Engineer: The target is a nucleotidyltransferase domain-containing protein from Alphaproteobacteria: MPEPDLSLVREFKRRAEAALPGRIAKVVLYGSRARNDARPDSDWDVAVFVHGKPAAHEQDALSDIGFDLLMEVGEHIHPIALDTARAEEDSWFMETVRRDGRAA

The starting binder is a nanobody: EVQLVESGGGVVQPGGSLRLSCVASRITFSIEILAWYRQTPGNQRDWLATIIGPDETWYADSVKGRFTVSRDNAKNTVYLQMNSLRPEDTALYYCRDMQDGYWGQGTLVTVSS

Predicted structure:
């Protein structure tokens, strides 16, 4: 299977780290783009693991970066901020992220 | 395949309230993470609120204290309760399944006198 192209997600990560210094633990592409079964118009689903509980201003900042990239390159990025402590959680969502995810 | 349908939009006076619904159908599992967004004509789409699991929520500063997300798993429904509505809340409101990336079609909210 070809690897997904992570260049967009790595750019998102660079901006996220600049906007939220010291807060970002890990940025993981998941969903159809990570599985390489996306349609051309599919969104980019990005899990952003932060240290401790995410704050509202952090989610807002991540969403603003997604919007900036939409305006620059025409790709829809939908980030979700998550406490890194949730990464080993026994839930359907986290199993999907662990199974399909690609760390940037 | 998940299908999301928003409803509850309409015309309301400033200071009024509306409750939006996002109903999930044709799913094997409950939606664990859902977010609400809104978009005004010719403008950017804004994130509003996220709910994870039964009751973990957070909100954009522009709506905090006025909007509340809740869910009823028996009905596969997530709600957005909107209070103290302002003309700038006029927008097309979308729900999004953050796990699989599905969007609803949107429901229009108009706040005008």
């Amino acid at each position: 299977m070809p690897e997904p192209d992570l260049s967009l997600v790595r750019e998102f990560k660079r901006r996220a780290e600049a906007a939220l210094p010291g807060r970002i633990a890990k940025v993981v592409l998941y969903g159809s783009r990570a599985r390489n079964d996306a349609r051309p118009d599919s969104d980019w689903d990005v899990a952003v693991f932060v240290h401790g509980k995410p704050a509202a201003h952090e989610q807002d900042a991540l969403s603003d970066i997604g919007f900036d990239l939409l305006m620059e390159v025409g790709e829809h990025i939908h980030p979700i901020a998550l406490d890194t402590a949730r990464a080993e959680e026994d839930s359907w969502f986290m199993e999907t992220v662990r199974r399909d995810g690609r760390a940037a | 395949e998940v299908q999301l349908v928003e409803s509850g939009g309409g015309v309301v006076q400033p200071g009024g309230s509306l409750r939006l619904s996002c109903v999930a159908s044709r799913i094997t599992f409950s939606i664990e993470i859902l977010a609400w967004y809104r978009q005004t004509p010719g403008n950017q789409r804004d994130w509003l609120a996220t709910i994870i699991g039964p009751d973990e929520t957070w909100y954009a500063d522009s709506v905090k204290g006025r909007f509340t997300v809740s869910r009823d798993n028996a009905k596969n429904t997530v709600y957005l309760q909107m209070n103290s509505l302002r003309p700038e809340d006029t927008a097309l409101y979308y729900c999004r399944d953050m796990q699989d990336g599905y969007w609803g079609q949107g429901t229009l909210v108009t706040v005008s006198s």

Where does it sit?

Analyst: On a surface combining the target's aromatic Trp92 and Phe93, strand residues His78 and Ile80, acidic Asp43 and Asp45, basic Arg86, and the helix bearing Phe67. Numbering is sequential along each chain, not an antibody scheme. All structures and binding changes here are computed, not measured.

Engineer: The first round combines p.Leu34Val in CDR1 and p.Thr57Ile in CDR2. Neither original residue steadily touches the target. Do they strengthen or weaken the complex?

Analyst: Neither, by prediction, so the starting design remains the baseline. The variant has no reliable pose, leaving its contacts unknown.

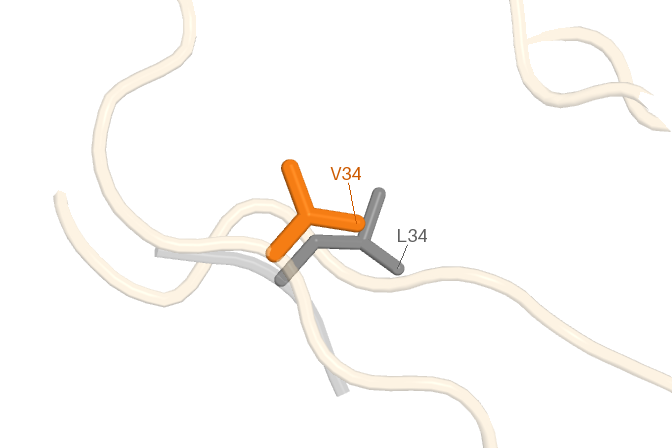
The binder's p.Leu34Val, with no target residue near enough to draw; close-ups show old side chains in gray, new ones in orange and target residues in blue. Here and below, any dashes link polar atoms that lie close in one sampled model; the discussion ignores those that don't recur across predictions.

Engineer: In CDR3, Met98 packs against the target's Ile80, and its backbone hydrogen-bonds to target Tyr30. Which way does p.Met98Leu shift affinity?

Analyst: Predicted affinity stays about level, and the baseline stands. Leucine keeps both interactions, probably because it is similarly hydrophobic and the hydrogen bond needs only the backbone.

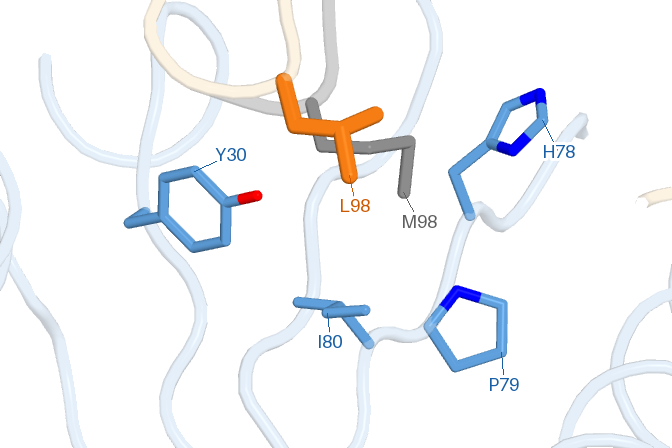
The binder's p.Met98Leu beside target Tyr30, His78 and Ile80.

Engineer: Next, p.Met98Ile with p.Gln99Tyr, where the glutamine rests on the target's Trp92 and Phe93. Does the pair help or hurt?

Analyst: It is predicted to hurt and is dropped. No trustworthy pose emerges. Isoleucine's branching near the backbone or tyrosine's bulk might crowd CDR3, but their effects can't be separated.

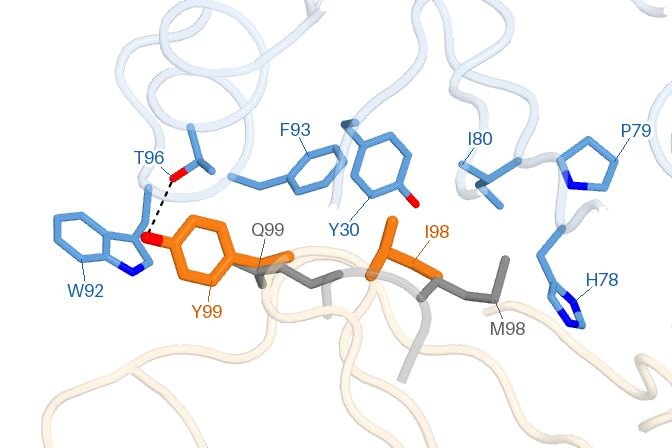
The binder's p.Met98Ile and p.Gln99Tyr near target Tyr30, Ile80, Trp92 and Phe93.

Engineer: Glu56 in CDR2 forms a salt bridge with the target's Arg86. Does p.Glu56Tyr leave binding unchanged?

Analyst: No, predicted binding goes down, so glutamate stays. The variant's placement is uncertain, but a neutral ring cannot form that salt bridge, which plausibly explains the loss.

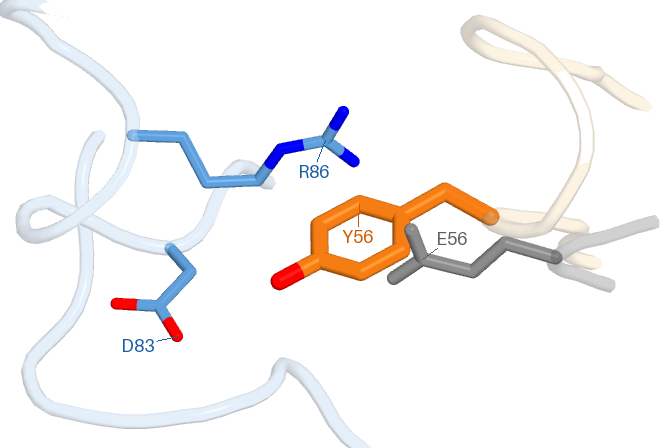
The binder's p.Glu56Tyr near target Asp83 and Arg86.

Engineer: Phe29 in CDR1 lies against the target's Trp92, and binder Gln99 against target Trp92 and Phe93. What consequence do p.Phe29His and p.Gln99Val have together?

Analyst: Modelled binding becomes much stronger, making this the new baseline. His29 still meets the target's Trp92, and Val99 its Phe93. In the framework, Tyr37 gains packing and a hydrogen bond with target His78, and Gln44 reaches target Leu70. Compact, nonpolar valine may suit the aromatic patch, though neither mutation can be credited alone.

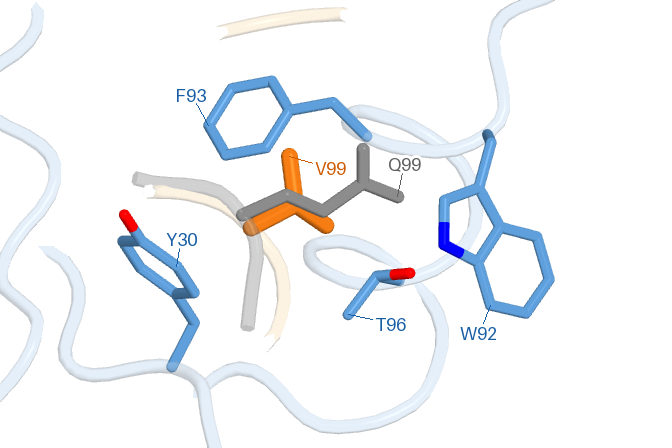
The binder's p.Gln99Val among target Tyr30, Trp92, Phe93 and Thr96.

Engineer: In CDR3, Arg96 forms salt bridges with the target's Asp43 and Asp45 and leans on its His78, while Asp100 grazes its Trp92. Would p.Arg96Asp with p.Asp100Ile hurt how the binder sticks?

Analyst: Yes, it's predicted to hurt badly, and both are discarded. There is no dependable pose. An acid facing the target's aspartates would likely be repelled, though isoleucine may contribute too.

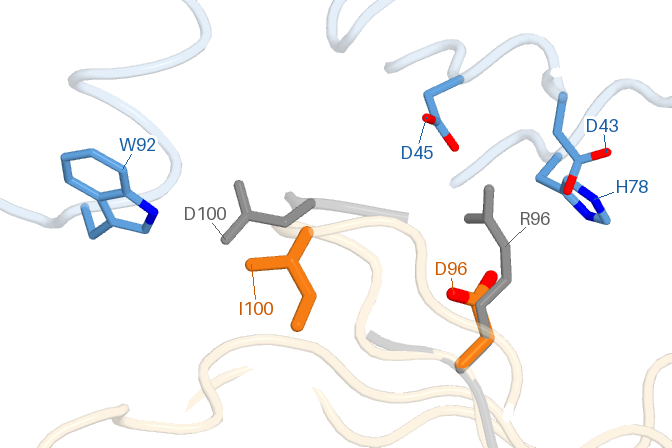
The binder's p.Arg96Asp and p.Asp100Ile, laid onto the earlier pose, near target Asp43, Asp45, His78 and Trp92.

Engineer: Does p.Asp100Glu alone, at that glancing contact with the target's Trp92, strengthen or weaken the complex?

Analyst: It does neither in the prediction, so the baseline holds. The longer side chain now packs against that tryptophan, but keeps the same charge and apparently adds little in this pose.

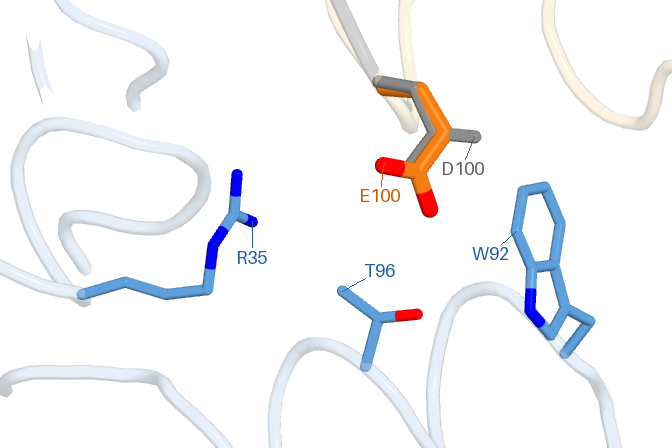
The binder's p.Asp100Glu near target Arg35, Trp92 and Thr96.

Engineer: Ile33 in CDR1 touches the target's Ile80 and Phe93. In which direction does p.Ile33Val move affinity?

Analyst: Neither; affinity is likely about unchanged, and isoleucine stays. Valine keeps target Phe93 but loses Ile80, while binder Val99 picks up target Thr96. A slightly smaller hydrophobic residue seems tolerable.

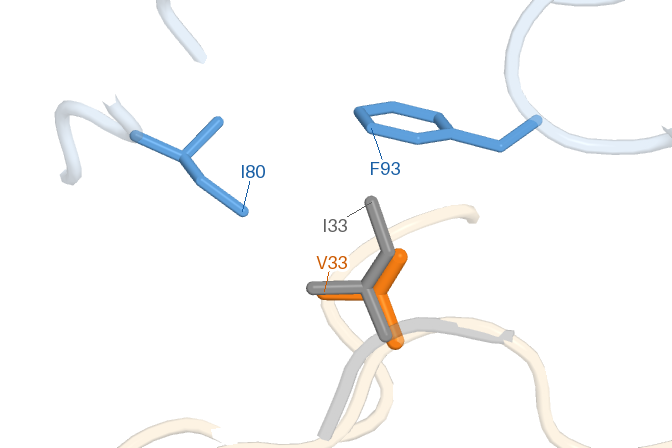
The binder's p.Ile33Val beside target Ile80 and Phe93.

Engineer: Glu32 in CDR1 packs against the target's Trp92 and Phe93 and hydrogen-bonds to their backbone. Binder Met98 now touches target His78, still bonding to Tyr30. Does p.Glu32Val with p.Met98Leu help or hurt?

Analyst: It hurts greatly in the prediction, gives no credible pose and isn't kept. Leucine was neutral on the earlier baseline, so suspicion falls on valine, whose side chain cannot hydrogen-bond.

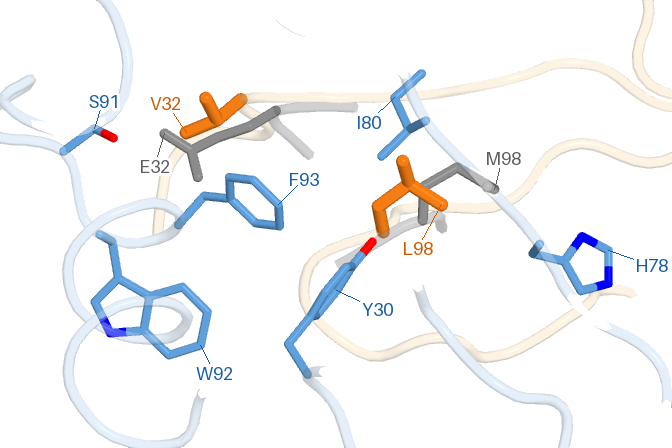
The binder's p.Glu32Val and p.Met98Leu near target Tyr30, His78, Trp92 and Phe93.

Engineer: The binder's Val99 sits against the target's Phe93. Does p.Val99Ile leave binding as it is?

Analyst: No, predicted binding falls sharply, so valine remains. Isoleucine still touches that phenylalanine, and binder Trp58 gains target Ala81, but the binder's Ile33 and Ile52 both lose target Ile80. The extra methylene may lever the binder away from that strand.

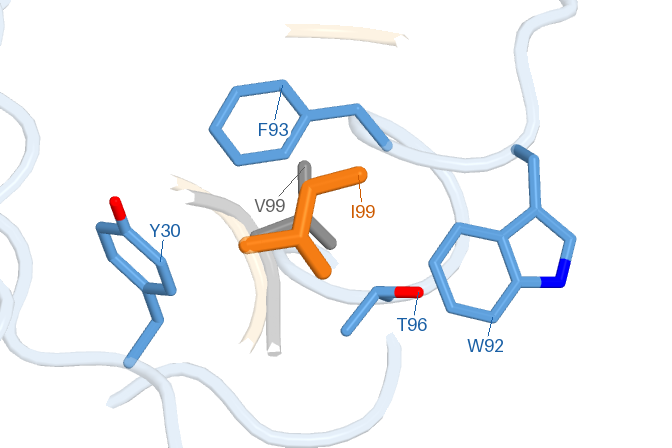
The binder's p.Val99Ile among target Tyr30, Trp92, Phe93 and Thr96.

Engineer: Back to the binder's Glu56, paired with the target's Arg86. What does p.Glu56His do to binding?

Analyst: Computed binding becomes much weaker, and the mutation is dropped. No pose is convincing. Histidine, like tyrosine, lacks the negative charge, supporting the inference that this arginine favors an acidic partner.

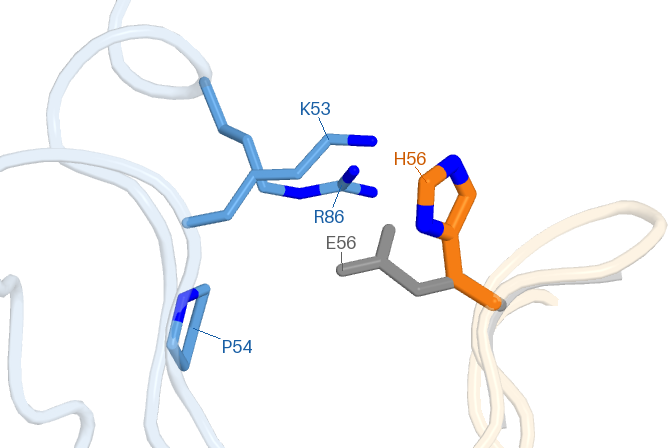
The binder's p.Glu56His, laid onto the earlier pose, near target Lys53, Pro54 and Arg86.

Engineer: With binder Val99 on the target's Phe93 and binder Asp100 brushing its Trp92, would p.Val99Leu plus p.Asp100Gln hurt?

Analyst: Yes, it's predicted to hurt, so the baseline stands. Leucine spreads across the target's Tyr30, Trp92, Phe93 and Thr96, while glutamine stays peripheral. However, binder Ile33 loses target Ile80, and binder Tyr37 loses target His78. Extra bulk may again displace neighbors, though glutamine's share is unknown.

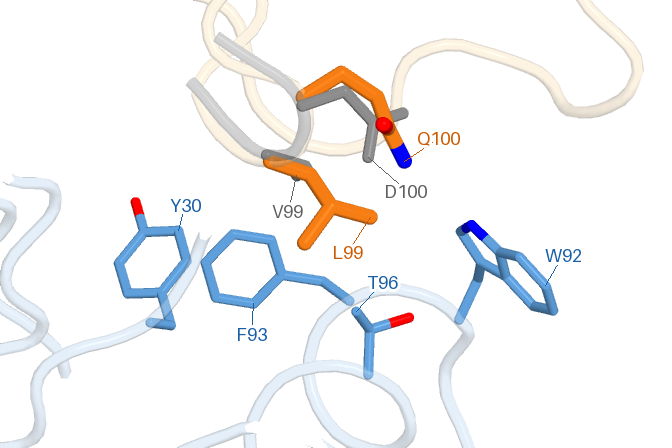
The binder's p.Val99Leu and p.Asp100Gln near target Tyr30, Trp92, Phe93 and Thr96.

Engineer: Tyr59 in CDR2 only skims the target's Asp60. Does p.Tyr59Trp strengthen or weaken the complex?

Analyst: It weakens the modelled complex and is set aside. Tryptophan merely grazes target Ala56. Binder Ile52 trades target Ile80 for Arg86, binder Thr50 reaches that Ile80, and binder Tyr37 leaves target His78. The effect looks indirect, and these contacts don't clearly explain it.

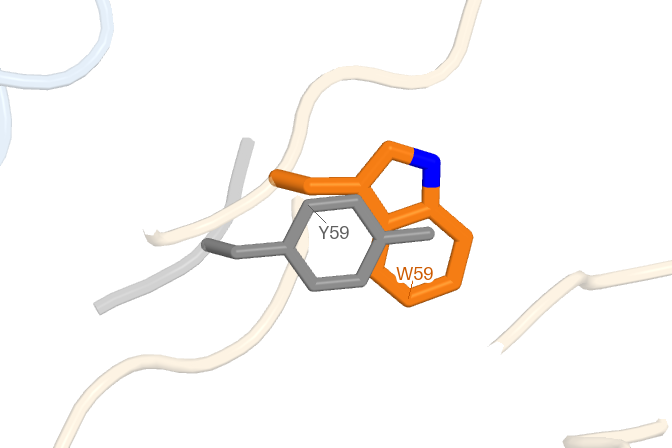
The binder's p.Tyr59Trp, with no target residue close enough to draw.

Engineer: Now p.Glu32Leu alone, replacing the glutamate that packs on the target's Trp92 and Phe93 and bonds to their backbone. Which way does affinity go?

Analyst: Steeply downward, by prediction, so glutamate stays. The variant has no reliable placement. Leucine offers packing but cannot accept hydrogen bonds, suggesting that those bonds are what matters, as the valine variant hinted.

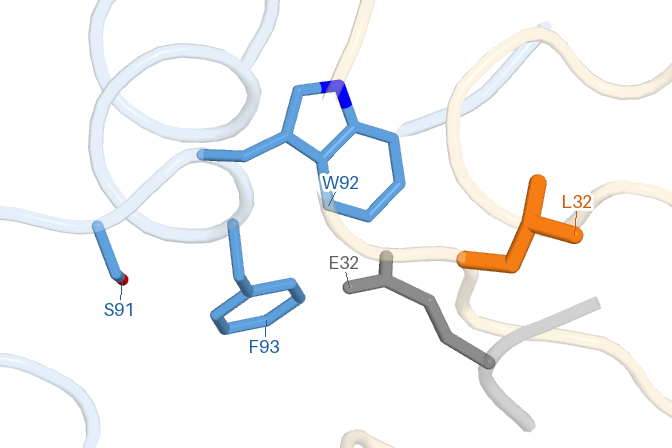
The binder's p.Glu32Leu beside target Ser91, Trp92 and Phe93.

Engineer: Trp58 in CDR2 rests on the target's Pro54 and Ala56. Does p.Trp58Leu help or hurt?

Analyst: It is predicted to help and joins the baseline. Leucine keeps those contacts and adds target Ala55, while binder Ile52 gains target Arg86. A smaller side chain probably nestles better against these small residues. The gain comes despite binder Tyr37 losing target His78 and binder Gln44 losing target Leu70, so those contacts seem dispensable.

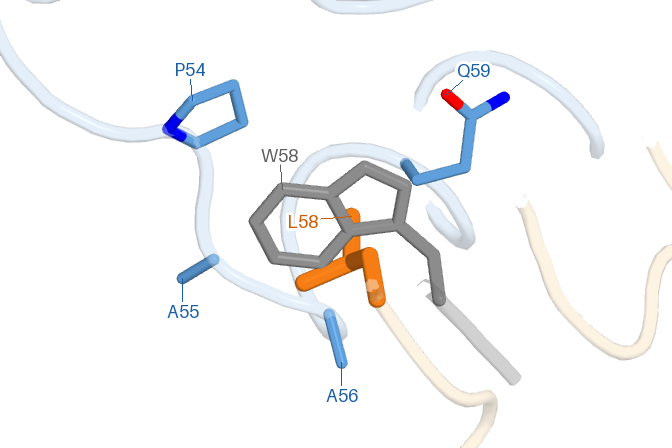
The binder's p.Trp58Leu against target Pro54, Ala55, Ala56 and Gln59.

Engineer: Binder Arg96 still pairs with the target's Asp43 and Asp45 and touches its His78; binder Asp100 hardly reaches its Trp92. Do p.Arg96Pro and p.Asp100Glu leave binding unchanged?

Analyst: No, predicted binding rises greatly, and both enter the baseline. The pose shifts. Pro96 gives up the salt bridges but keeps target His78. Glu100 forms a salt bridge with target Arg35 and hydrogen-bonds through its backbone to target Ser32 and Ser42, although it lies near the like-charged target Asp37. Binder Tyr37 regains target His78 and meets Phe67.

Glutamate alone was neutral on an earlier baseline, so proline may reshape CDR3 and bring the acid to a new partner. Proline is never tried alone, so the credit belongs to the pair.

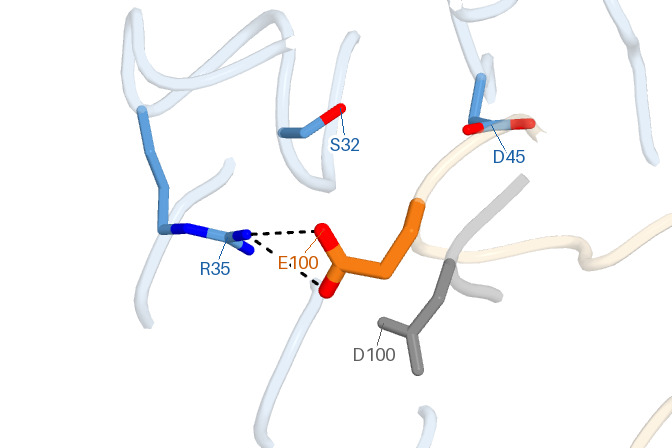
The binder's p.Asp100Glu near target Ser32, Arg35 and Asp45, with the old binder laid onto the new pose.

Engineer: In CDR1, His29 contacts the target's Trp92, and Ile33 its Ile80 and Phe93. What follows from p.His29Val with p.Ile33Val?

Analyst: Little; expected binding is about the same, so neither is adopted. Val29 makes no lasting contact, but binder Ser30 takes up target Trp92, perhaps compensating. Val33 retains both of isoleucine's partners.

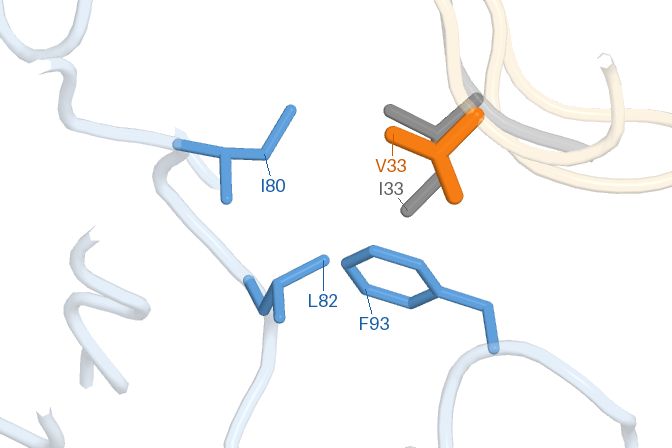
The binder's p.Ile33Val beside target Ile80, Leu82 and Phe93.

Engineer: Ile52 in CDR2 packs against the target's Ile80, Leu82 and Arg86. Would p.Ile52Phe hurt?

Analyst: Yes, it's predicted to hurt severely and is dropped. Phenylalanine keeps target Leu82 and Arg86 but loses Ile80, and binder Val99 loses its backbone hydrogen bond with target Ser32. The ring is probably too bulky, disturbing the fit as far away as CDR3.

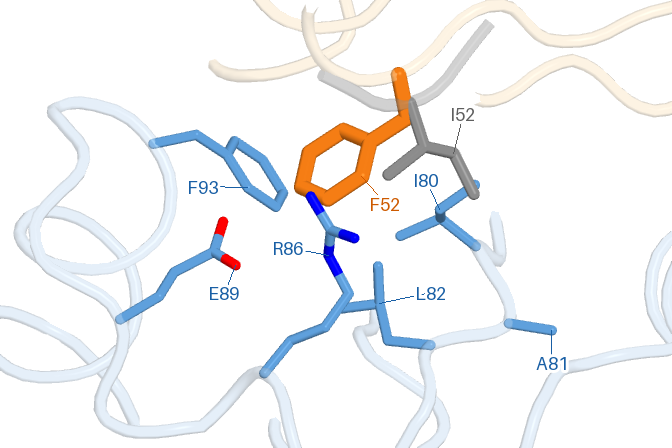
The binder's p.Ile52Phe among target Ile80, Leu82, Arg86 and Phe93.

Engineer: Which design comes out best overall?

Analyst: The one carrying p.Phe29His, p.Trp58Leu, p.Arg96Pro, p.Gln99Val and p.Asp100Glu. It has a confidently modelled interface and is predicted to bind far better than the start: EVQLVESGGGVVQPGGSLRLSCVASRITHSIEILAWYRQTPGNQRDWLATIIGPDETLYADSVKGRFTVSRDNAKNTVYLQMNSLRPEDTALYYCPDMVEGYWGQGTLVTVSS

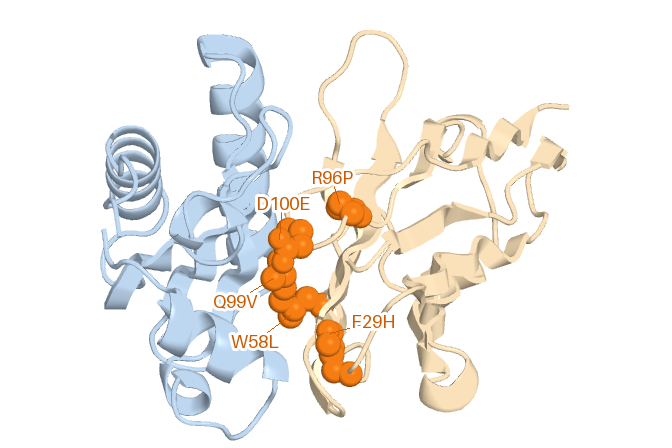
The whole final complex, with the target pale blue, the binder pale orange and side chains that differ from the start as orange spheres.

Engineer: So what does this target want from a binder?

Analyst: The predictions favor well-placed acids and modestly sized hydrophobic residues. The acids are the binder's Glu32, hydrogen-bonding to the backbone of target Trp92 and Phe93; its Glu56, pairing with target Arg86; and its Glu100, pairing with target Arg35 when accompanied by Pro96. In that pose, the CDR3 backbone also bonds to the target's Tyr30, Ser32, Ser42, Asp43 and Asp45.

For packing, they favor the binder's Val99 on target Phe93, Ile52 on target Ile80 and Leu82, and Leu58 on target Pro54 and Ala55. Binder position 33 accepts isoleucine or valine, 98 took leucine in place of methionine on the starting design, and 29 appears forgiving.

They argue against nonpolar residues at binder position 32, rings in place of the acid at 56, added bulk at 52, 59 or 99, and probably an acid at 96 facing the target's aspartates.